# Substitutions in a helical minibinder against an Apple domain protein

The starting design is an 83-residue minibinder that rests mainly through its second and third helices on the strands and loops of its target, an Apple domain-containing protein from Mameliella.

Target: MKRFSTLAAAALICFSAPAFAEDAPEKCWQSAVSTILSNDNDNHTGYATCLAACEADEACAAWNFRPHSFDSSMAGHCQLLGDVYKTEASDRAFCGKIAR

Starting design: QNEEFYKNPYYLRDQLEWMLDGVLQQVKEAKTERVIKNAEQNLKKIEKMLSILSKMGGEEKNYQKFLSYYEEVKKKYEEVKSQ

Folding the sequences together gives this model.
């Protein structure tokens, strides 16, 4: 009668979200009309924290992130923008806009 | 932080170039105290990086190049700040 209790735990694995490349931003660089809010080469080793810094900043409309040229474990360049007039493809950077 | 890598002249030159480019573009249209303060903070970091580069043997041409660029960027910053 109690031989049945251990089989119910298997369902959790079937719904674990697979990690697919839905998170990768476009490889691009954005030009501001007038407002570059900040340049930061110390605090961001990946685009995710640069994006998060833009989201946390009410003045930030968009972000650019260039990884460290020689060592991806080192801080790259995070640039926060108040405005954007142009987005261009780039081999070396990631960019995005913040929907508010 | 990148400070440990500033002992490597290759990394130091890369960081100088990107920071100078970023600050130059920023100061061309800087209008708010927040933006001007960020530019000032980064100019101080650039000055520190230049000081380090100036003490490295074999880097004299690169030091003069980045010093000249820094002077251009600082001049633009002073023009904008004085508004």
């Amino acid at each position: 009668m109690k031989r049945f209790s251990t089989l119910a735990a298997a369902a959790l694995i079937c719904f674990s979200a697979p990690a697919f490349a839905e998170d990768a931003p476009e490889k691009c660089w954005q030009s501001a009309v007038s407002t570059i809010l900040s340049n930061d080469n110390d605090n961001h080793t990946g685009y995710a924290t640069c994006l998060a810094a833009c989201e946390a900043d009410e003045a930030c409309a968009a972000w650019n992130f260039r990884p460290h040229s020689f060592d991806s474990s080192m801080a790259g360049h995070c640039q926060l923008l108040g405005d954007v007039y142009k987005t261009e493809a780039s081999d070396r950077a990631f960019c995005g806009k913040i929907a508010r | 932080q990148n400070e440990e890598f500033y002992k490597n002249p290759y990394y130091l030159r890369d960081q100088l170039e990107w920071m100078l480019d970023g600050v130059l573009q920023q100061v061309k249209e800087a209008k708010t105290e927040r933006v001007i303060k960020n530019a000032e903070q980064n100019l101080k970091k650039i000055e520190k990086m230049l000081s380090i580069l100036s003490k490295m043997g074999g880097e004299e041409k690169n030091y003069q190049k980045f010093l000249s660029y820094y002077e251009e960027v600082k001049k633009k910053y002073e023009e904008v700040k004085s508004q």

At the centre, binder residues G22, Q26, N38 and N42 hydrogen-bond to the target segment from I36 to N39. Binder R34 and K45 form salt bridges with target D57 and D42, while binder F5, Y11, D14 and W18 meet the target stretch from R66 to M74.

All structures and outcomes here are a model's predictions, plausible but untested by experiment. Each mutant is made from, and compared with, the best design so far, called the working design.

## M19S

What happens when a methionine on helix 2 shrinks to serine?

Prediction: M19S is harmless, ranking about level with the start. Methionine lies against target N39 and N41, whereas serine hydrogen-bonds to N41, and binder Q25 gains a hydrogen bond to target Q79. The polar contacts may offset the lost packing. The working design keeps M19.

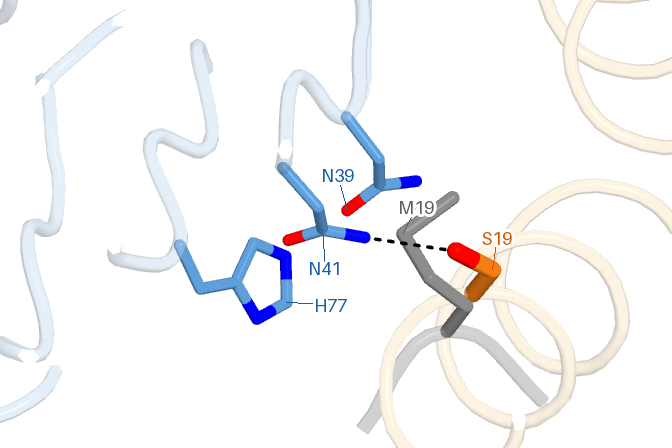
M19S beside target N39, N41 and H77, with the old side chain gray, the new one orange and target residues blue. Here and below, any dashes link polar atoms that lie close in one sampled model; only those that persist from model to model count as bonds in the text.

## Y10R/Q26E/E29Y

How does helix 2 respond when its charges are rearranged?

Prediction: The modelled interaction gets far weaker, and the mutant has no reliable placement. Beforehand, binder Y10 grazes target F70, Q26 bonds to target I36 and N39, and E29 rests on target S34. Glutamate at 26 lacks glutamine's hydrogen-bond donor, which may matter, but the three effects cannot be separated.

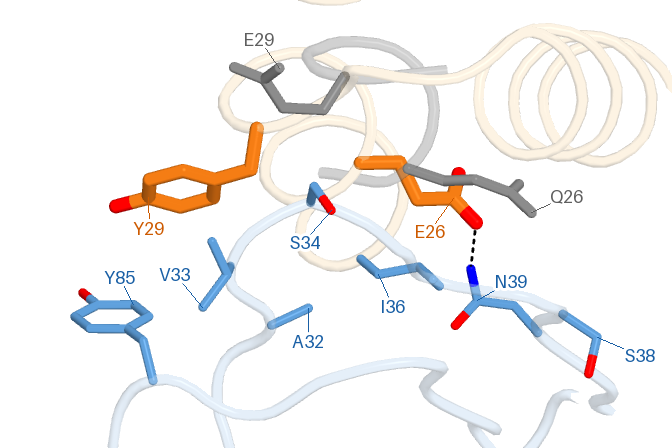
Q26E and E29Y near target S34, I36 and N39.

## E29H

What does histidine do in place of glutamate late in helix 2?

Prediction: E29H is far superior by the score and joins the working design. Both side chains lie against target S34, so the contacts do not explain the gain. Removing a negative charge or offering a flat ring may suit this target loop.

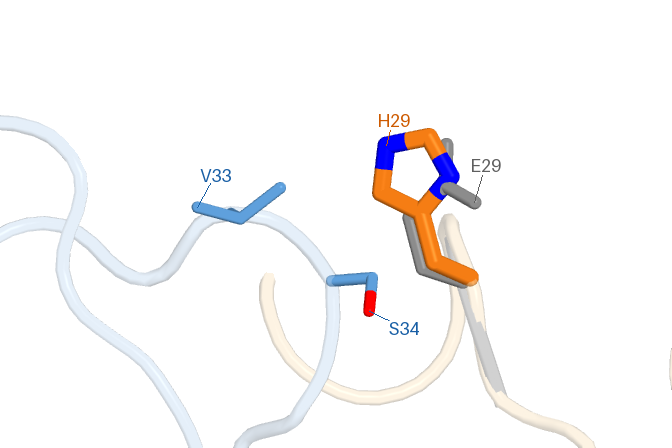
E29H next to target V33 and S34.

## R34H

Can histidine stand in for arginine on helix 3?

Prediction: R34H is expected to bind far worse. Arginine leans on target L37 and forms a salt bridge with D57; with histidine, the model finds no convincing fit. The shorter, mostly neutral side chain probably cannot maintain that charge pair.

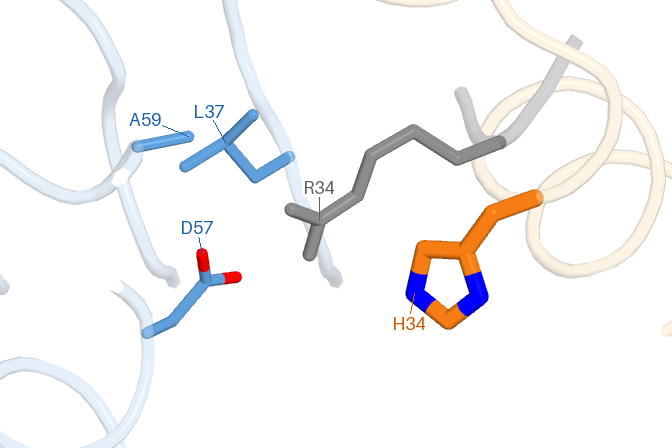
R34H with target L37, D57 and A59.

## M19R/H29E/N38T

What if glutamate returns at 29, alongside arginine at 19 and threonine at 38?

Prediction: This mutant is far inferior by the score, and its position on the target is uncertain. In the working design, M19 touches target N41, H29 touches S34, and N38 meets S38 and the backbone of N39. H29E undoes a large gain, and the other substitutions may add to the cost.

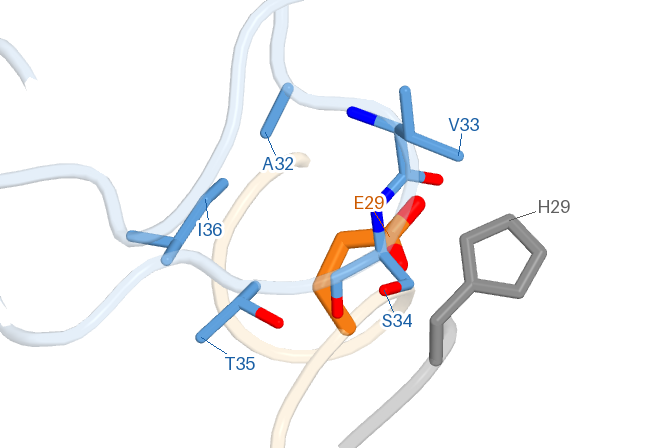
H29E along target residues A32 to I36.

## N38Y

How does tyrosine fare in place of asparagine 38 on helix 3?

Prediction: N38Y makes the modelled interaction much weaker. Asparagine fits against target S38 and hydrogen-bonds to the N39 backbone, while the mutant has no dependable bound arrangement. Bonding to a strand's backbone demands precise geometry, which a bulky ring is unlikely to reproduce.

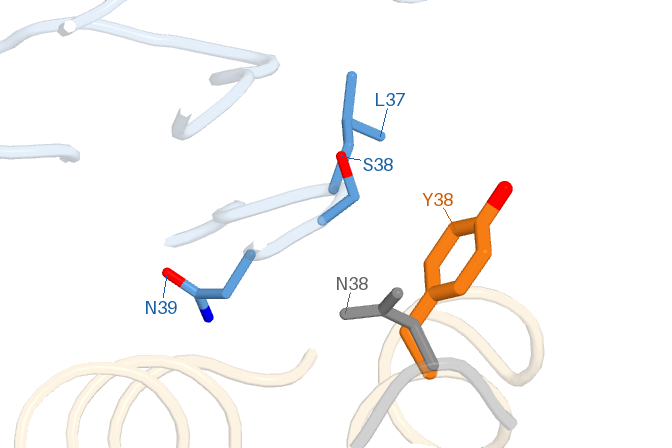
N38Y overlaid on the earlier design's pose, beside target L37, S38 and N39.

## F5S/Q26F/R34N

What follows from one substitution in each helix?

Prediction: The combination is very harmful to modelled binding, leaving no trustworthy complex. It replaces binder F5, which covers target M74, Q26, which bonds to I36 and N39, and R34, which pairs with D57. Each new side chain loses the chemistry behind the old contact, so any could contribute.

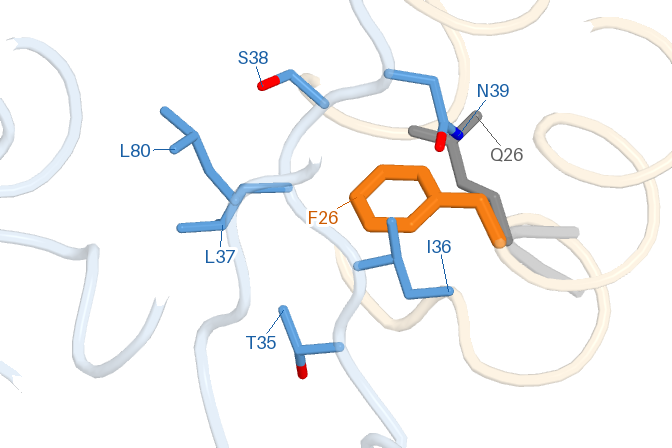
Q26F superimposed on the earlier design's pose, near target I36, L37 and N39.

## W18N/G22S/N42L

What about exchanging tryptophan and glycine on helix 2 together with an asparagine on helix 3?

Prediction: Computed binding is far worse, with no clear docking position. Originally, binder W18 lies against target R66, the G22 backbone bonds to target N39, and binder N42 bonds to the N39 backbone. Lost ring packing, crowding at 22 and a missing amide are all possible causes.

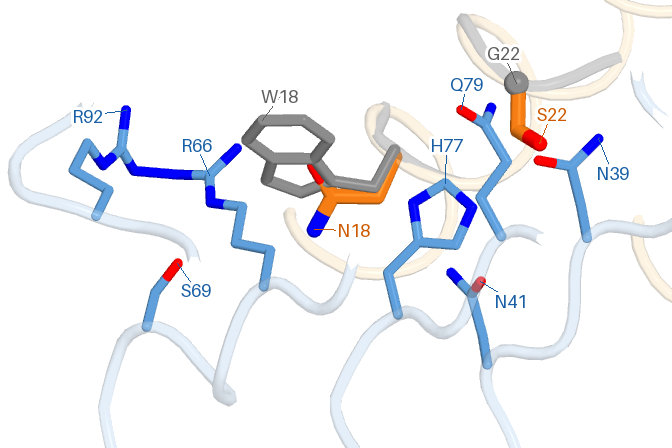
W18N and G22S placed on the earlier design's pose, with target N39, R66 and H77.

## N42L

What does leucine at 42 do alone?

Prediction: N42L is far inferior by the score. Leucine still touches target N39, but its side chain cannot hydrogen-bond to the backbone. Binder Q26 also loses its bond to the target I36 backbone, and R34 its packing on L37. New contacts from binder N8, Q25 and K45 to target F70, I36 and N41, respectively, apparently do not make up for these losses.

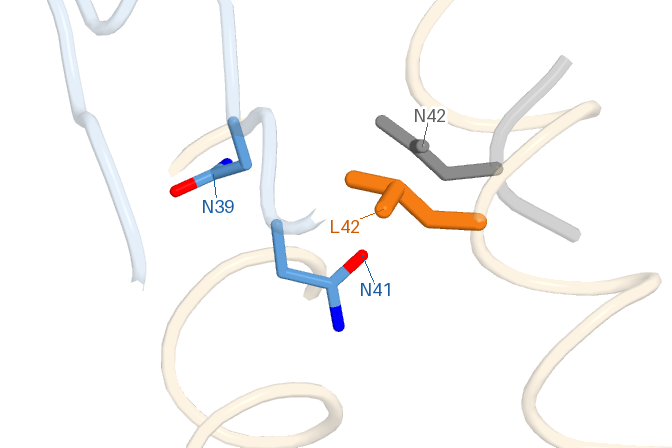
N42L beside target N39 and N41.

## Y11N

How does a small amide compare with tyrosine early in helix 2?

Prediction: With Y11N, the modelled interaction gets much weaker. Tyrosine sits against target H68 in the working design, whereas asparagine only brushes H68 and F70. This aromatic target loop seems to need the reach and broad face of the ring.

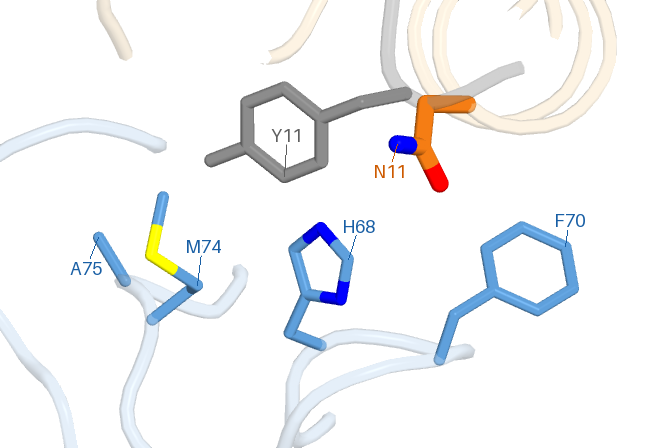
Y11N among target H68, F70, M74 and A75.

## D14E/R34E/N38H

What comes of lengthening one acid, reversing a charge and introducing histidine?

Prediction: The mutant is expected to bind far worse and cannot be placed with confidence. In the working design, D14 hydrogen-bonds to target S69, R34 pairs with D57, and N38 bonds to the N39 backbone. Glutamate at 34 could repel D57, although no single substitution can be blamed.

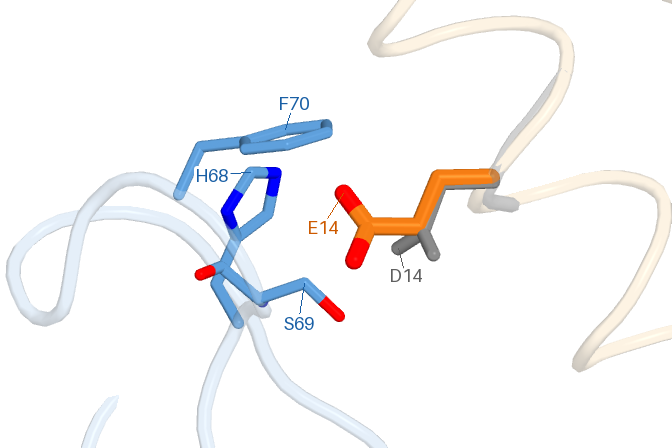
D14E overlaid on the earlier design's pose, by target H68, S69 and F70.

## Q26L

Can leucine take over from glutamine 26 on helix 2?

Prediction: Q26L is very harmful in the model. Glutamine lies along target I36 and hydrogen-bonds to its backbone and to N39; no reliable complex emerges with leucine. A hydrocarbon side chain offers only packing, suggesting that the amide matters here.

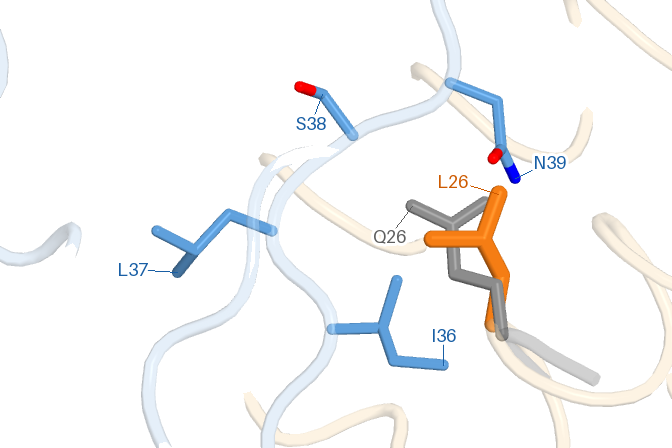
Q26L facing target residues I36 to N39.

## R34L

Does a hydrophobic side chain suit position 34?

Prediction: R34L greatly weakens the modelled interaction and leaves the binder's placement unresolved. Leucine could in principle cover target L37 as arginine does, but it cannot form the salt bridge with D57. As with histidine, the likely deficit is a long, positively charged side chain.

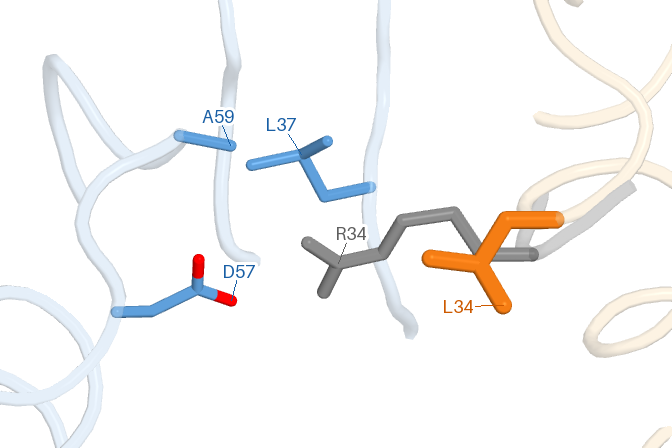
R34L set on the earlier design's pose, near target L37, D57 and A59.

## Q26H

Would a polar ring serve at position 26?

Prediction: Q26H is far inferior by the score, with no well-defined binding mode. Histidine can donate and accept hydrogen bonds, but its rigid ring probably cannot follow glutamine along target I36 to reach the backbone. Polarity alone appears insufficient.

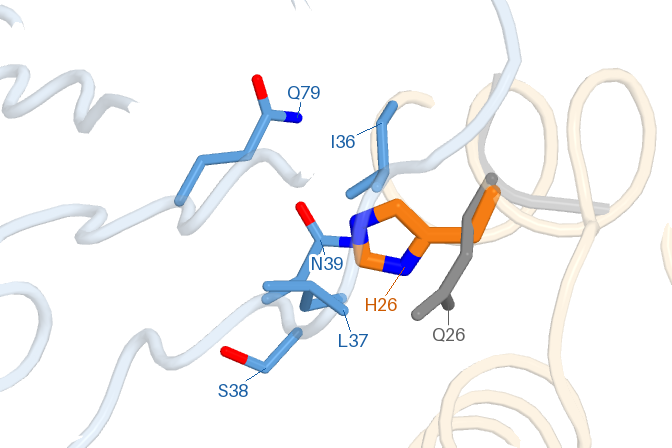
Q26H superimposed on the earlier design's pose, with target I36, N39 and Q79.

## G22D/T32K/N38A

What if helix 2 and the following loop gain charges while position 38 shrinks?

Prediction: Modelled binding becomes far worse, and no credible fit is found. Binder T32 has no lasting target contact, but G22 and N38 both bond to target N39. Aspartate may crowd the close approach that glycine allows, and alanine removes an amide. Their shares of the loss are unknown.

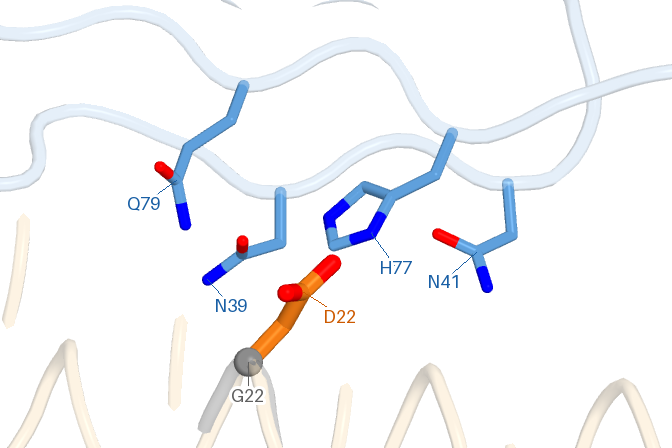
G22D placed on the earlier design's pose, among target N39, N41, H77 and Q79.

## Y10E/D14E/I36L

How do two glutamates on helix 2 and a leucine on helix 3 fare?

Prediction: The modelled interaction gets stronger, and all three substitutions join E29H in the working design. Binder E10 rests against target F70, which tyrosine only skims. Where D14 bonds to target S69, E14 bonds to H68, S69 and the S69 backbone, plausibly through its extra reach. Binder position 36 makes no steady target contact before or after. Elsewhere, binder W18 gains packing on target H68, and M19 on N39. The credit belongs to the set.

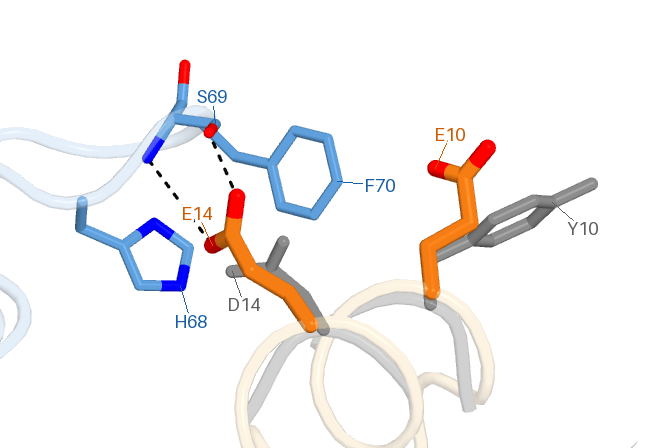
D14E and Y10E beside target H68, S69 and F70.

## K45L

What happens when lysine 45 on helix 3 becomes leucine?

Prediction: K45L is expected to bind much worse. Lysine forms a salt bridge with target D42, and the mutant lacks a reliable placement. Leucine offers that acidic loop residue no partner, which probably accounts for the loss.

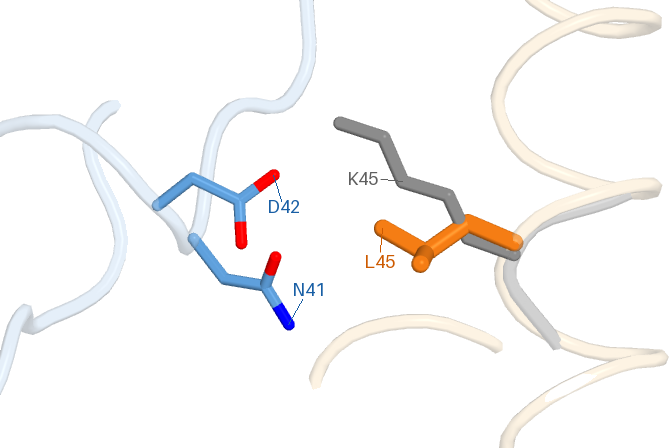
K45L overlaid on the earlier design's pose, next to target N41 and D42.

## N38T

Is threonine, also small and polar, a match for asparagine 38?

Prediction: N38T alone is very harmful to computed binding, and the bound geometry becomes uncertain. Threonine is shorter and branched, so it may fail to reach the target N39 backbone while fitting against S38. Together with N38Y, this suggests a need for asparagine's particular shape.

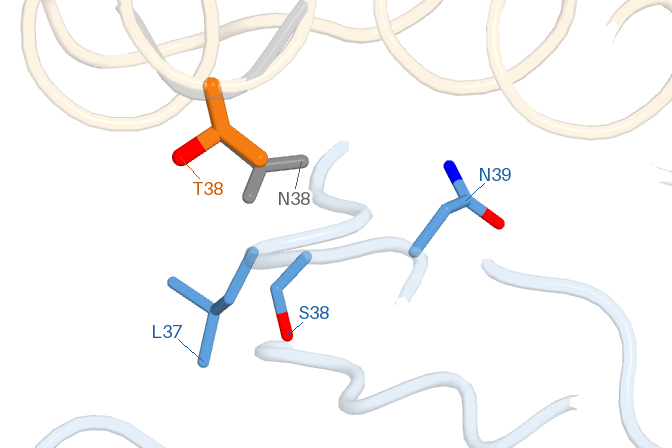
N38T set on the earlier design's pose, by target L37, S38 and N39.

## Q15T

What does threonine do in place of glutamine 15 on helix 2?

Prediction: Q15T is expected to bind better and enters the working design. Glutamine touches and hydrogen-bonds to target N41; threonine keeps the packing but bonds to target H68 instead. Binder E14 also settles against H68, while M19 loses its packing on target N39 and Q26 its bond to that residue. Closer engagement of H68 may outweigh those losses.

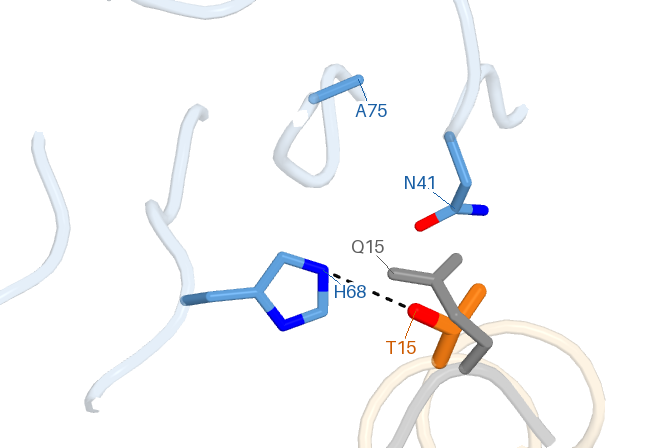
Q15T with target N41, H68 and A75.

## What this target wants from a binder

The best design overall carries Y10E/D14E/Q15T/E29H/I36L. It is far superior to the start by the score, and its interface is predicted with confidence.

Final design: QNEEFYKNPEYLRETLEWMLDGVLQQVKHAKTERVLKNAEQNLKKIEKMLSILSKMGGEEKNYQKFLSYYEEVKKKYEEVKSQ

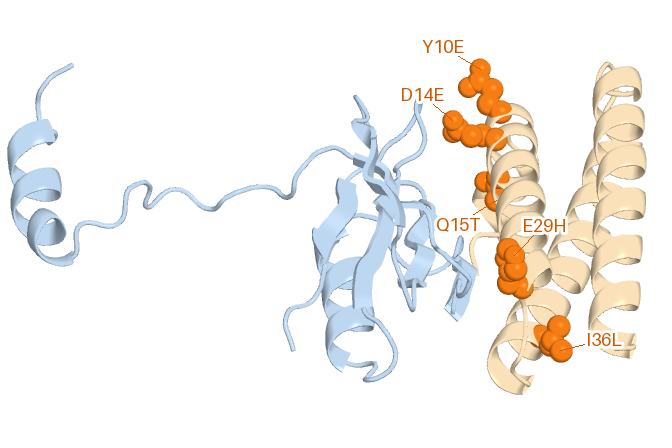
The final complex, with the target pale blue, the binder pale orange and side chains that differ from the start as orange spheres.

The predictions favor amides at binder Q26, N38 and N42 to hydrogen-bond with the target backbone at I36 and N39. They also favor long, positive side chains at binder R34 and K45, opposite target D57 and D42.

Around the target's H68 loop, they favor aromatic Y11 and small, polar T15 on the binder. Glutamates at 10 and 14 are supported as a set with I36L, and in the final design E14 also forms a salt bridge with target R92. Histidine is preferred to glutamate at 29, beside target S34, while position 19 accepts methionine or serine. Binder F5, W18 and G22 seem worth keeping, though they are changed only in combinations.

The substitutions to avoid, by these predictions, are those that remove the charge at 34 or 45, take away the ring at 11, or replace a backbone-binding amide, even with another polar side chain.